# A minibinder for a reverse transcriptase Ty1/copia-type domain-containing protein

The target is a reverse transcriptase Ty1/copia-type domain-containing protein from *Austropuccinia psidii* MF-1.

Target sequence: MLGVKITHDKNFISLDQQHFIESLLKLYGMGKCKPVSTPLPPQAHMGPASEDELARFKELKISYRSAIGSINYLSTASRPDLSYAVSSLSQFLENPGINHWNNFLHVLKYLNGSQDVGLV

Starting binder: GREVLGRWRYPPSEDPEEAELDKDFHYRLLQELAEVLEERIREAEAAGDYRRARRLKRQLRLVRRLIRRIERLMPGGKGVTIELVAQ

Computed backbone of the complex, before any changes:
Amino acid sequence: MLGVKITHDKNFISLDQQHFIESLLKLYGMGKCKPVSTPLPPQAHMGPASEDELARFKELKISYRSAIGSINYLSTASRPDLSYAVSSLSQFLENPGINHWNNFLHVLKYLNGSQDVGLV
Amino acid sequence: GREVLGRWRYPPSEDPEEAELDKDFHYRLLQELAEVLEERIREAEAAGDYRRARRLKRQLRLVRRLIRRIERLMPGGKGVTIELVAQ
Repeated sequence: MLGVKITHDKNFISLDQQHFIESLLKLYGMGKCKPVSTPLPPQAHMGPASEDELARFKELKISYRSAIGSINYLSTASRPDLSYAVSSLSQFLENPGINHWNNFLHVLKYLNGSQDVGLV
Repeated sequence: GREVLGRWRYPPSEDPEEAELDKDFHYRLLQELAEVLEERIREAEAAGDYRRARRLKRQLRLVRRLIRRIERLMPGGKGVTIELVAQ
């Protein structure tokens, strides 16, 4: 069983990965969302954000880098099915727009529908 | 033994505004984790699984300690690192 280790300095705790995923979903209000069956929408094209899309995301005051980092961690540790979505979203760490954020939220909906730690 | 499987943090941002958002992310995520653990403790106790409940309570105390450190003294200090480990 995989766990999540939380460290500060040399102290750490080990957590069930499901607790980490649940916490992440709750942070963005996705605990009761409709699940989806794919990490990204079909034919999701993530072009550079327009000026409007940049401004709309900036108003949310959310760390895109931290959010993508959390699912990047999952993709490398236990969820290789997220690899493409994470790679695609990571292209915009410097200039994220609301379009990229909405695709991240879709990944969370997918995680909500597939969070059983017994799945391959 | 335990093995660190990875880290979620990307390289630290040089932008002070982005650094503050990163701190806020970790703070809020730890708060949600505390709530998740509280619920799981209630479920374990209701099921009579007191060994699991004690383990979760220990985890909750550590999480709450980290939250208090962020609230008091994280100016320029170390961030929180969360890592997946094999058990």

All structures and changes in binding described here are computed predictions, not measurements.

## The first strand and the start of helix 1

Trial 1 makes p.Arg2Gln, p.Arg7Gln, p.Glu18Met and p.Lys78Met in the starting binder, our first reference (the best design so far). Arg2 packs on target Phe12, and Glu18 hydrogen-bonds to target Ser63. Arg7 and Lys78 only graze target Tyr73 and His8, respectively. Predicted binding is about the same, so the reference stays. Gln2 loses its contact and Met18 cannot keep the hydrogen bond, while binder Pro11 gains a backbone hydrogen bond to target Arg65. Small losses and gains may cancel.

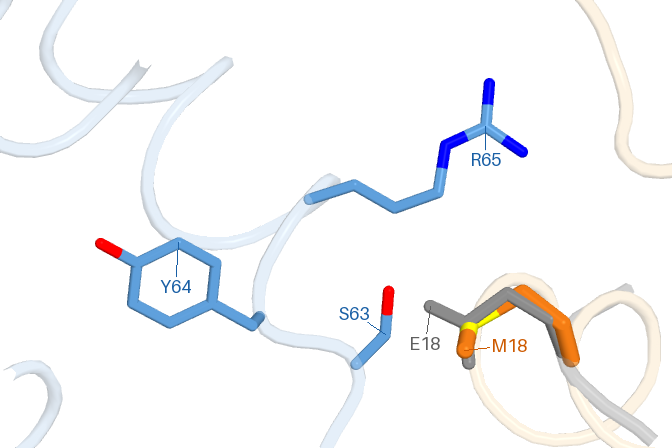
p.Glu18Met beside target Ser63, Tyr64 and Arg65, with the old side chain gray, the new one orange and target residues blue. These views use one predicted model apiece and draw its polar contacts as dashes; the discussion ignores those that don't recur across predictions.

Trial 2 combines p.Arg7Tyr, p.Glu18Leu, p.Leu66Lys and p.Leu84Ser. Besides revisiting Arg7 and Glu18, it replaces Leu66, which rests on target Ile6, and Leu84, which lies against target Val4 and Tyr73. Predicted binding is far weaker, and the variant is dropped. No reliable pose emerges, so there are no new contacts to inspect. Making two hydrophobic contact residues polar is a plausible cause, though neither is tested alone.

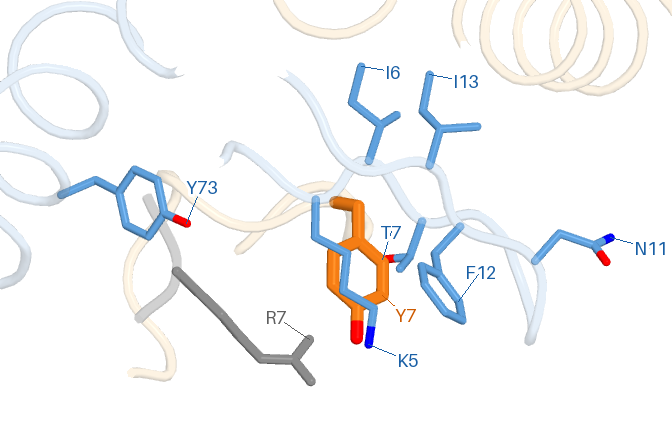
p.Arg7Tyr, laid onto the reference pose, near target Lys5 to Thr7, Asn11 to Ile13, and Tyr73.

Trial 3 makes only p.Glu18Gln, at the hydrogen bond to target Ser63. Predicted affinity is higher, and this becomes the reference. Gln18 keeps the bond and also packs on target Arg65, which gains a salt bridge with binder Asp22 and a hydrogen bond to the backbone of binder Pro11. Glutamine has glutamate's reach without its charge, which may leave Arg65 freer to pair with Asp22.

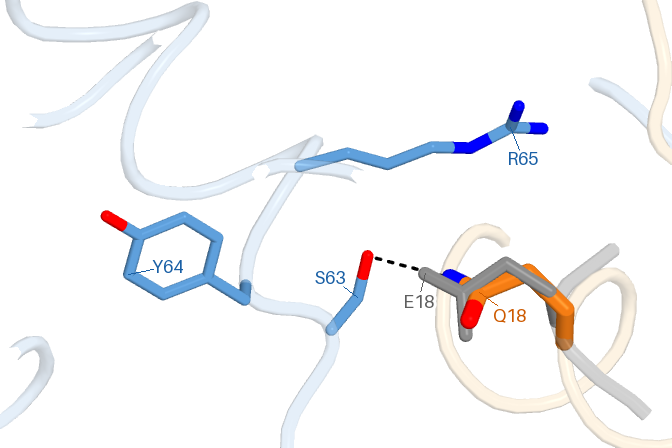
p.Glu18Gln beside target Ser63, Tyr64 and Arg65.

Trial 4 brings p.Leu21Phe, p.Asp22Leu, p.Lys78Arg and p.Ala86Ile. Leu21 lies against target Lys61, Ile62 and Ser63. Asp22 hydrogen-bonds to target Ser63 and Ser66 and pairs with Arg65, while Lys78 and Ala86 have no lasting contact. The set is predicted to destabilize the complex severely and is discarded. The binder cannot be placed with confidence. Leucine can make none of Asp22's polar bonds, a likely cost, although crowding by Phe21 could also contribute.

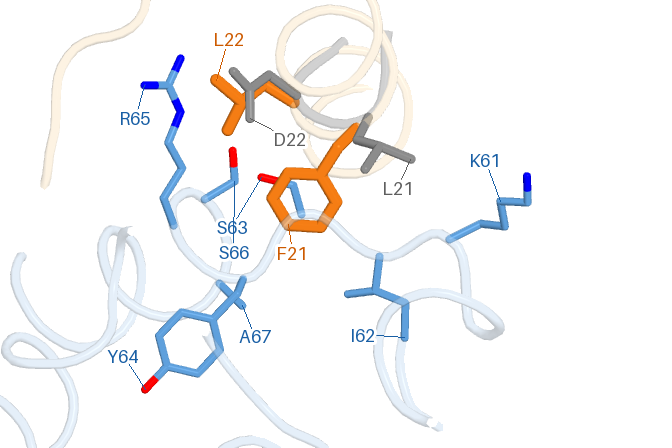
p.Leu21Phe and p.Asp22Leu, laid onto the reference pose, beside target Lys61 to Ala67.

Trial 5 pairs p.Glu3Val with p.Gln18Trp. Glu3 has no steady partner, whereas Gln18 engages target Ser63 and Arg65. Predicted binding is weaker, so neither is kept. Val3 reaches target Tyr73, but Trp18 gives up both of glutamine's contacts and only brushes target Leu93 and Pro96. The bulky ring probably suits this polar site poorly, though the two effects cannot be separated.

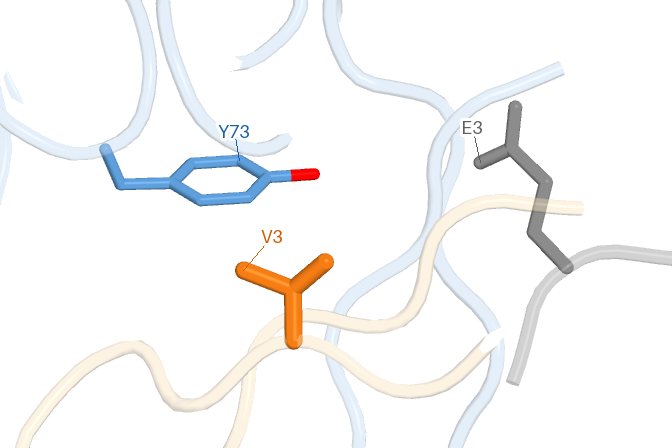
p.Glu3Val near target Tyr73, with the old binder laid onto the new pose.

Trial 6 tests p.Leu5Ile at a strand position with no regular target contact. Predicted affinity is essentially unchanged, and Leu5 stays. Ile5 just grazes target Thr76, apparently too lightly to matter.

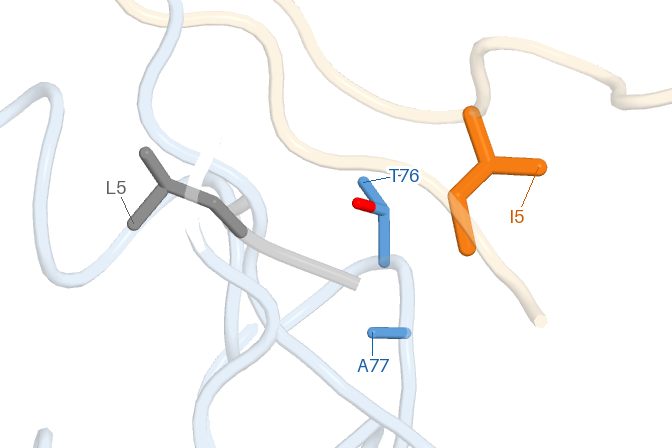
p.Leu5Ile near target Thr76 and Ala77, with the old binder laid onto the new pose.

## Along helix 1 and the second strand

Trial 7 introduces p.Pro11Ile, p.Gln18Glu, p.Glu32Arg and p.Arg69Tyr. Pro11 and Gln18 both contact target Arg65, and Gln18 also bonds to Ser63. Glu32 packs on target Ser23, Lys26 and Leu27, and Arg69 skims target His8. Predicted binding holds level, and the reference stands. The pose shifts: positions 11 and 18 lose their contacts, Arg32 keeps the same neighbors, Tyr69 bonds to target Asn11, and binder Thr81 pairs its backbone with target Asn11 and Ile13. Gains along the target's strand may offset losses around Arg65.

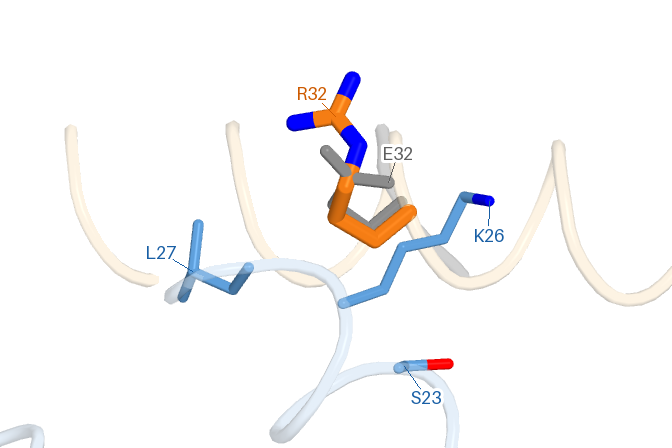
p.Glu32Arg beside target Ser23, Lys26 and Leu27.

Trial 8 is p.Asp22Glu, lengthening the acid that bonds to target Ser63, Arg65 and Ser66. There is little change in predicted affinity, and Asp22 is retained. Glu22 only skims those residues, and binder Gln18 loses its contacts too. New contacts from binder Phe25 to target Leu24 and binder Gln87 to target Ser14 may compensate. This exact polar network is evidently not indispensable in the model.

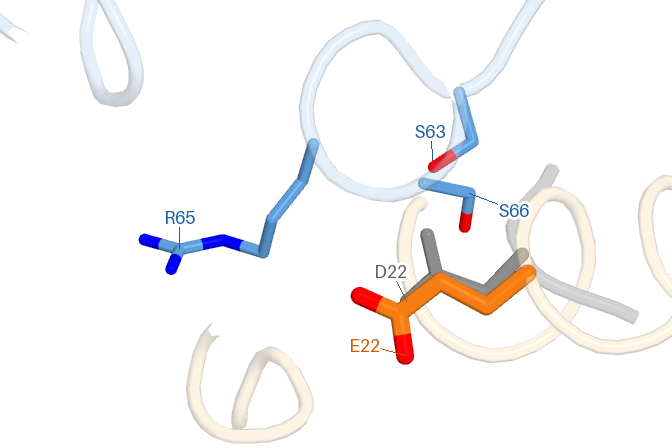
p.Asp22Glu beside target Ser63, Arg65 and Ser66.

Trial 9 applies p.Val80Trp to a second-strand residue in slight contact with target Ile6. The mutation is predicted to leave the complex about as stable and is not adopted. Trp80 packs on target Ile6 and His8, but binder Tyr10 comes away from target Arg65. A local gain need not improve the whole interface.

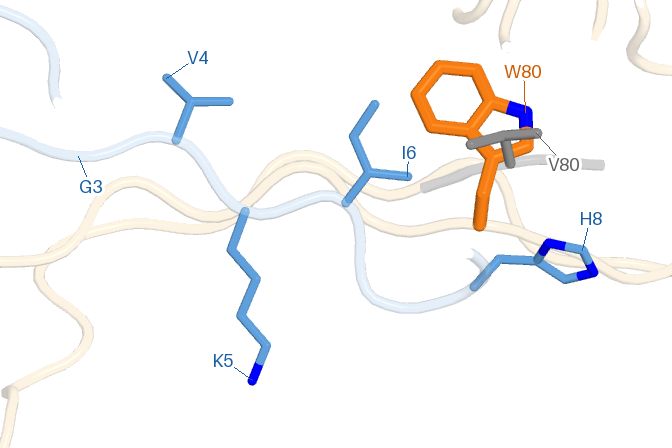
p.Val80Trp beside target Gly3 to Ile6 and His8.

Trial 10 joins p.Glu32Gln and p.Ile70Arg. Glu32 sits against target Ser23, Lys26 and Leu27, while Ile70 has no steady contact. Predicted binding is neither stronger nor weaker, leaving the reference in place. Gln32 packs as glutamate does and Arg70 finds no partner, suggesting that position 32 does not need a negative charge.

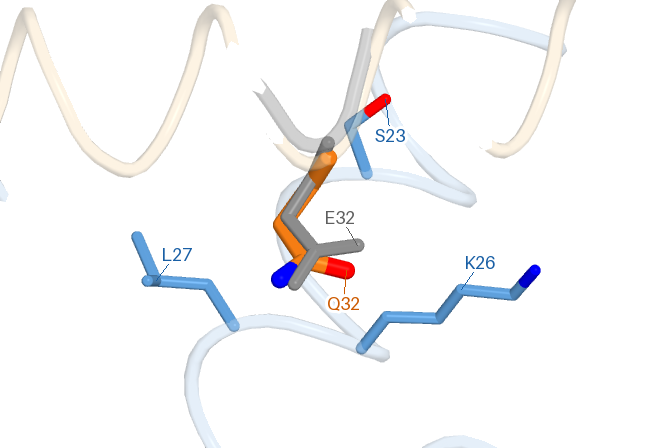
p.Glu32Gln beside target Ser23, Lys26 and Leu27.

Trial 11 makes p.Glu32Ile, against the same three target residues, and p.Val85Ile, where valine lightly touches target Tyr73. The pair is predicted to stabilize the complex, and both enter the reference. The pose shifts, with Ile32 keeping its neighbors and Ile85 brushing target Met1. Target Lys26 trades its salt bridge with binder Glu35 for packing against binder Val36. Isoleucine may suit target Leu27 and the carbon chain of Lys26, but neither mutation can be credited alone.

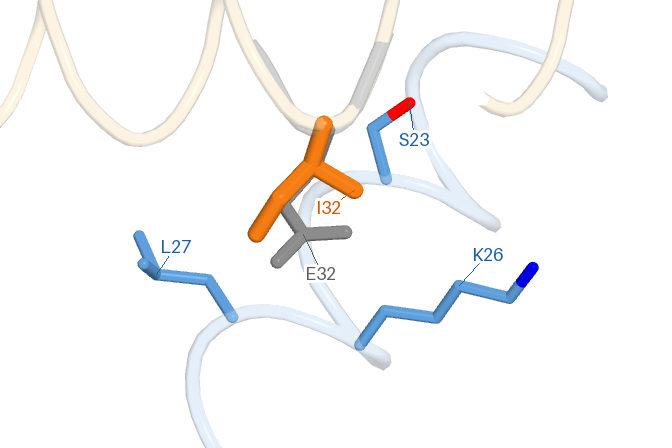
p.Glu32Ile beside target Ser23, Lys26 and Leu27.

## Helix 2, its loop and the first strand

Trial 12 is p.Leu62Ala, at a helix 2 residue that has no persistent contact in the current reference. Predicted affinity stays about level, so Leu62 remains. Ala62 packs on target Ile13 and binder Arg2 on target Phe12. A large side chain seems unnecessary here.

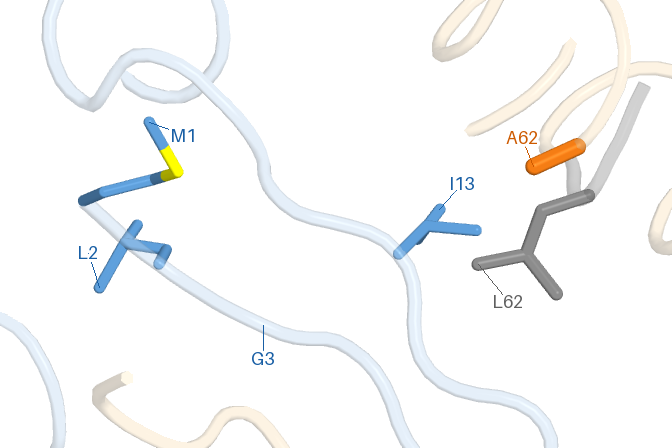
p.Leu62Ala near target Met1, Leu2, Gly3 and Ile13.

Trial 13 places p.Met74Pro in the loop after helix 2, where methionine makes no steady target contact. Predicted binding is much the same, and the mutation is set aside. Pro74 makes none either. Proline restricts the backbone, but this loop appears to accommodate it.

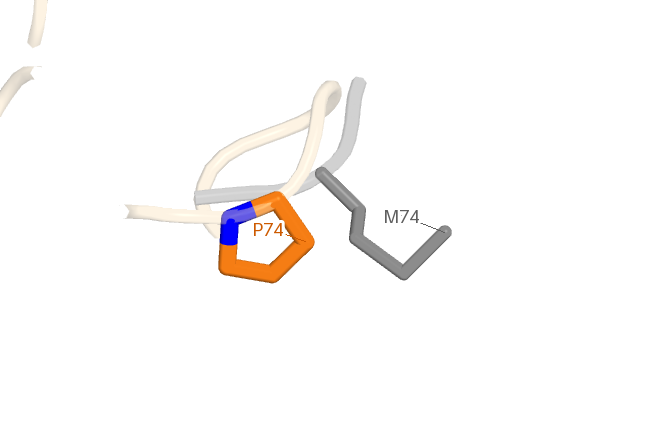
p.Met74Pro, with no target residue close enough to draw.

Trial 14 combines p.Leu5Tyr and p.Trp8Ser in the first strand. Leu5 grazes target Thr76, and Trp8 packs on target Phe20. Predicted affinity hardly moves, and the reference is unchanged. Neither new residue holds a contact, but binder Tyr10 gains hydrogen bonds to target Arg65 and Ser90 and packs on Asn72. This may make up for the missing tryptophan.

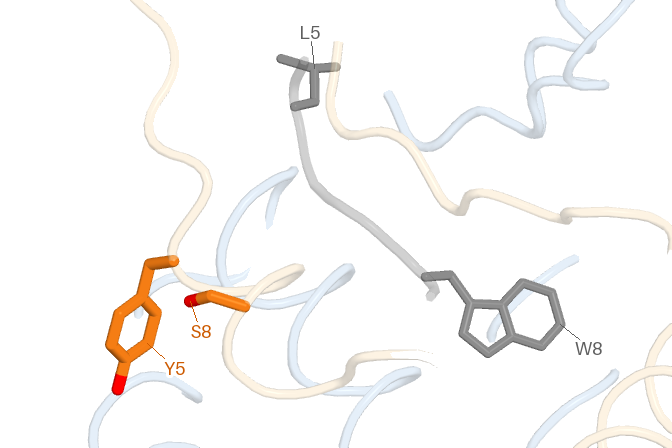
p.Leu5Tyr and p.Trp8Ser, with the old binder laid onto the new pose and no target residue close enough to draw.

Trial 15 tries p.Arg7Met, replacing a glancing contact with target Tyr73. With predicted binding about equal, Arg7 stays. Met7 loses even that contact, which probably contributes little.

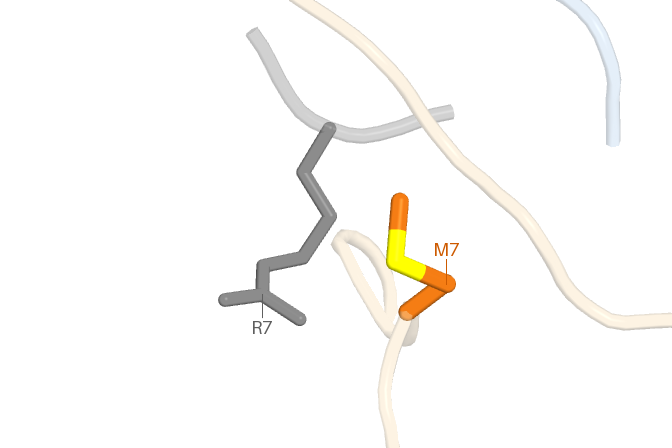
p.Arg7Met, with the old binder laid onto the new pose and no target residue close enough to draw.

## The face of helix 1 and the loop near target His8

Trial 16 makes p.Phe25Met. The ring of Phe25 packs among target Leu27, Tyr28, Ser66 and Ala67. Predicted affinity is far lower, and the mutation is rejected. Met25 keeps Leu27 and Tyr28 but loses Ser66 and Ala67, while binder Gln18 and Asp22 lose their hold on target Arg65. The broad, rigid ring probably spans two target helices in a way that flexible methionine cannot, so hydrophobicity alone seems insufficient.

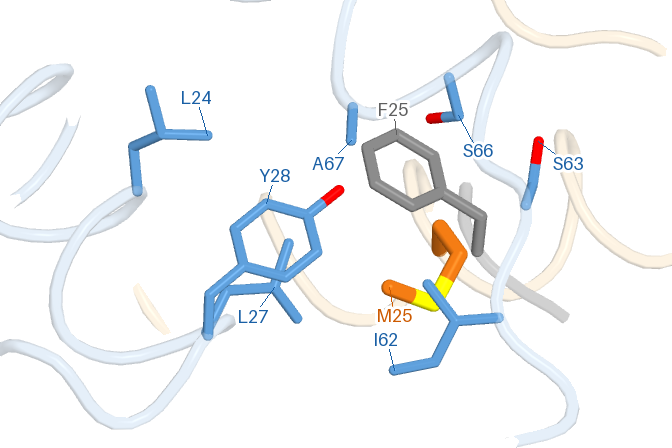
p.Phe25Met among target Leu24, Leu27, Tyr28, Ile62, Ser63, Ser66 and Ala67.

Trial 17 pairs p.Gln18Asn with p.Arg40Asn. Gln18 contacts target Ser63 and Arg65, and Arg40 packs on target His19 and forms a salt bridge with target Glu22. The pair is predicted to destabilize the complex and is not kept. Asn18 has no steady contact, and binder Asp22 loses its salt bridge. Asn40 hydrogen-bonds to His19 but cannot pair charges with Glu22. Lost reach at either site, or lost charge at 40, could be responsible.

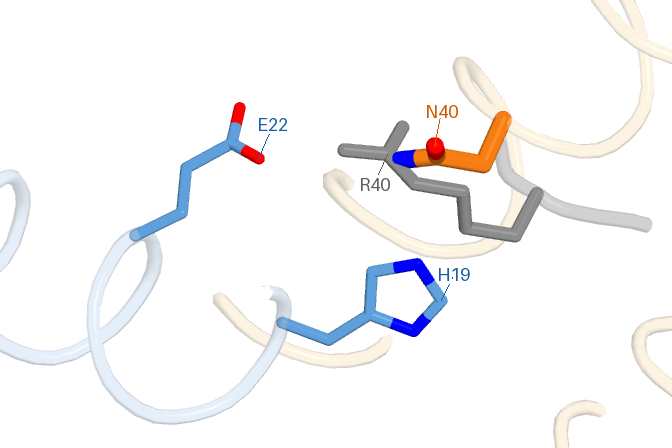
p.Arg40Asn beside target His19 and Glu22.

Trial 18 introduces p.Ile32Arg, p.Leu62Ala, p.Leu73Thr and p.Lys78Phe. Ile32 packs on target Ser23, Lys26 and Leu27, and the other three have no steady contact. Predicted binding is stronger, so all four are carried forward. Arg32 keeps the same neighbors, Ala62 grazes target Ile13, Thr73 stays free, and Phe78 packs on target His8. The pose shifts, moving binder Trp8 from target Phe20 to Gly69, Asn72 and Leu93. The new aromatic contact may help, but no variant isolates it, and p.Leu62Ala alone makes little difference in trial 12.

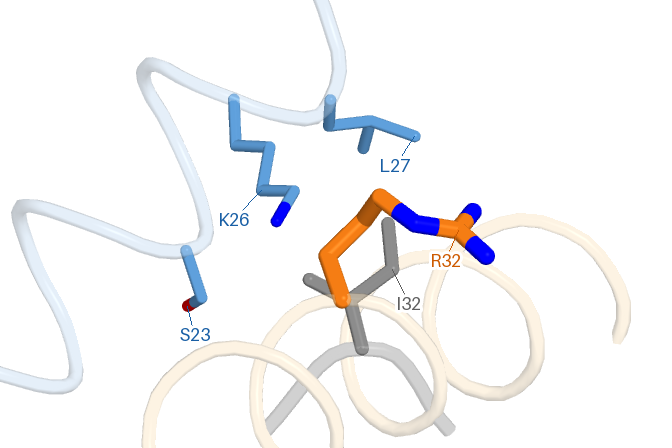
p.Ile32Arg beside target Ser23, Lys26 and Leu27.

## The whole interface

The design from trial 18 is the best overall, with a confidently modelled interface and far stronger predicted binding than the start. It carries p.Glu18Gln, p.Glu32Arg, p.Leu62Ala, p.Leu73Thr, p.Lys78Phe and p.Val85Ile.

Final binder: GREVLGRWRYPPSEDPEQAELDKDFHYRLLQRLAEVLEERIREAEAAGDYRRARRLKRQLRAVRRLIRRIERTMPGGFGVTIELIAQ

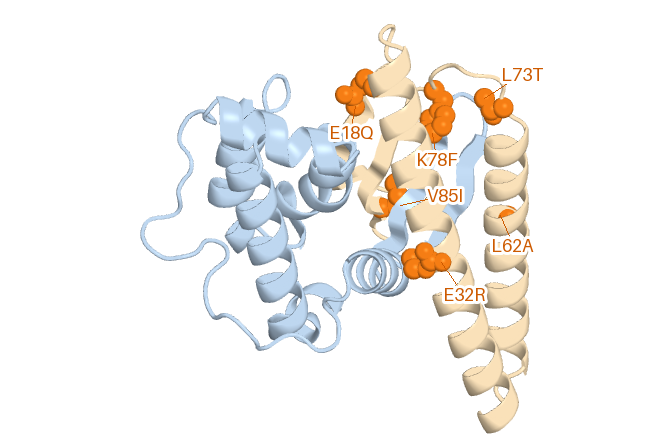
The final complex, with the target pale blue, the binder pale orange and side chains that differ from the start as orange spheres.

The predictions favor a binder whose first helix lies across the target's helices while its second strand pairs, backbone to backbone, with the target's N-terminal strand. The clearest side-chain preference is an aromatic ring at binder position 25, where phenylalanine meets target Tyr28, Ser66 and Ala67. Near target Ser63 and Arg65, they favor neutral, polar glutamine at 18 and accept either acid at 22.

Evidence from combined mutations also supports hydrophobic residues at binder positions 66 and 84, a long positive side chain at 40 facing target Glu22, and perhaps an aromatic at 78 against target His8. Position 32 packs with charged, polar or hydrophobic side chains alike, and positions 5, 7, 62, 74 and 80 tolerate the substitutions tried.

The clearest thing to avoid is trading the ring at 25 for a flexible chain. With less certainty, the predictions also argue against tryptophan or asparagine at 18, a hydrophobic residue at 22, a short neutral one at 40, and polar replacements for Leu66 and Leu84.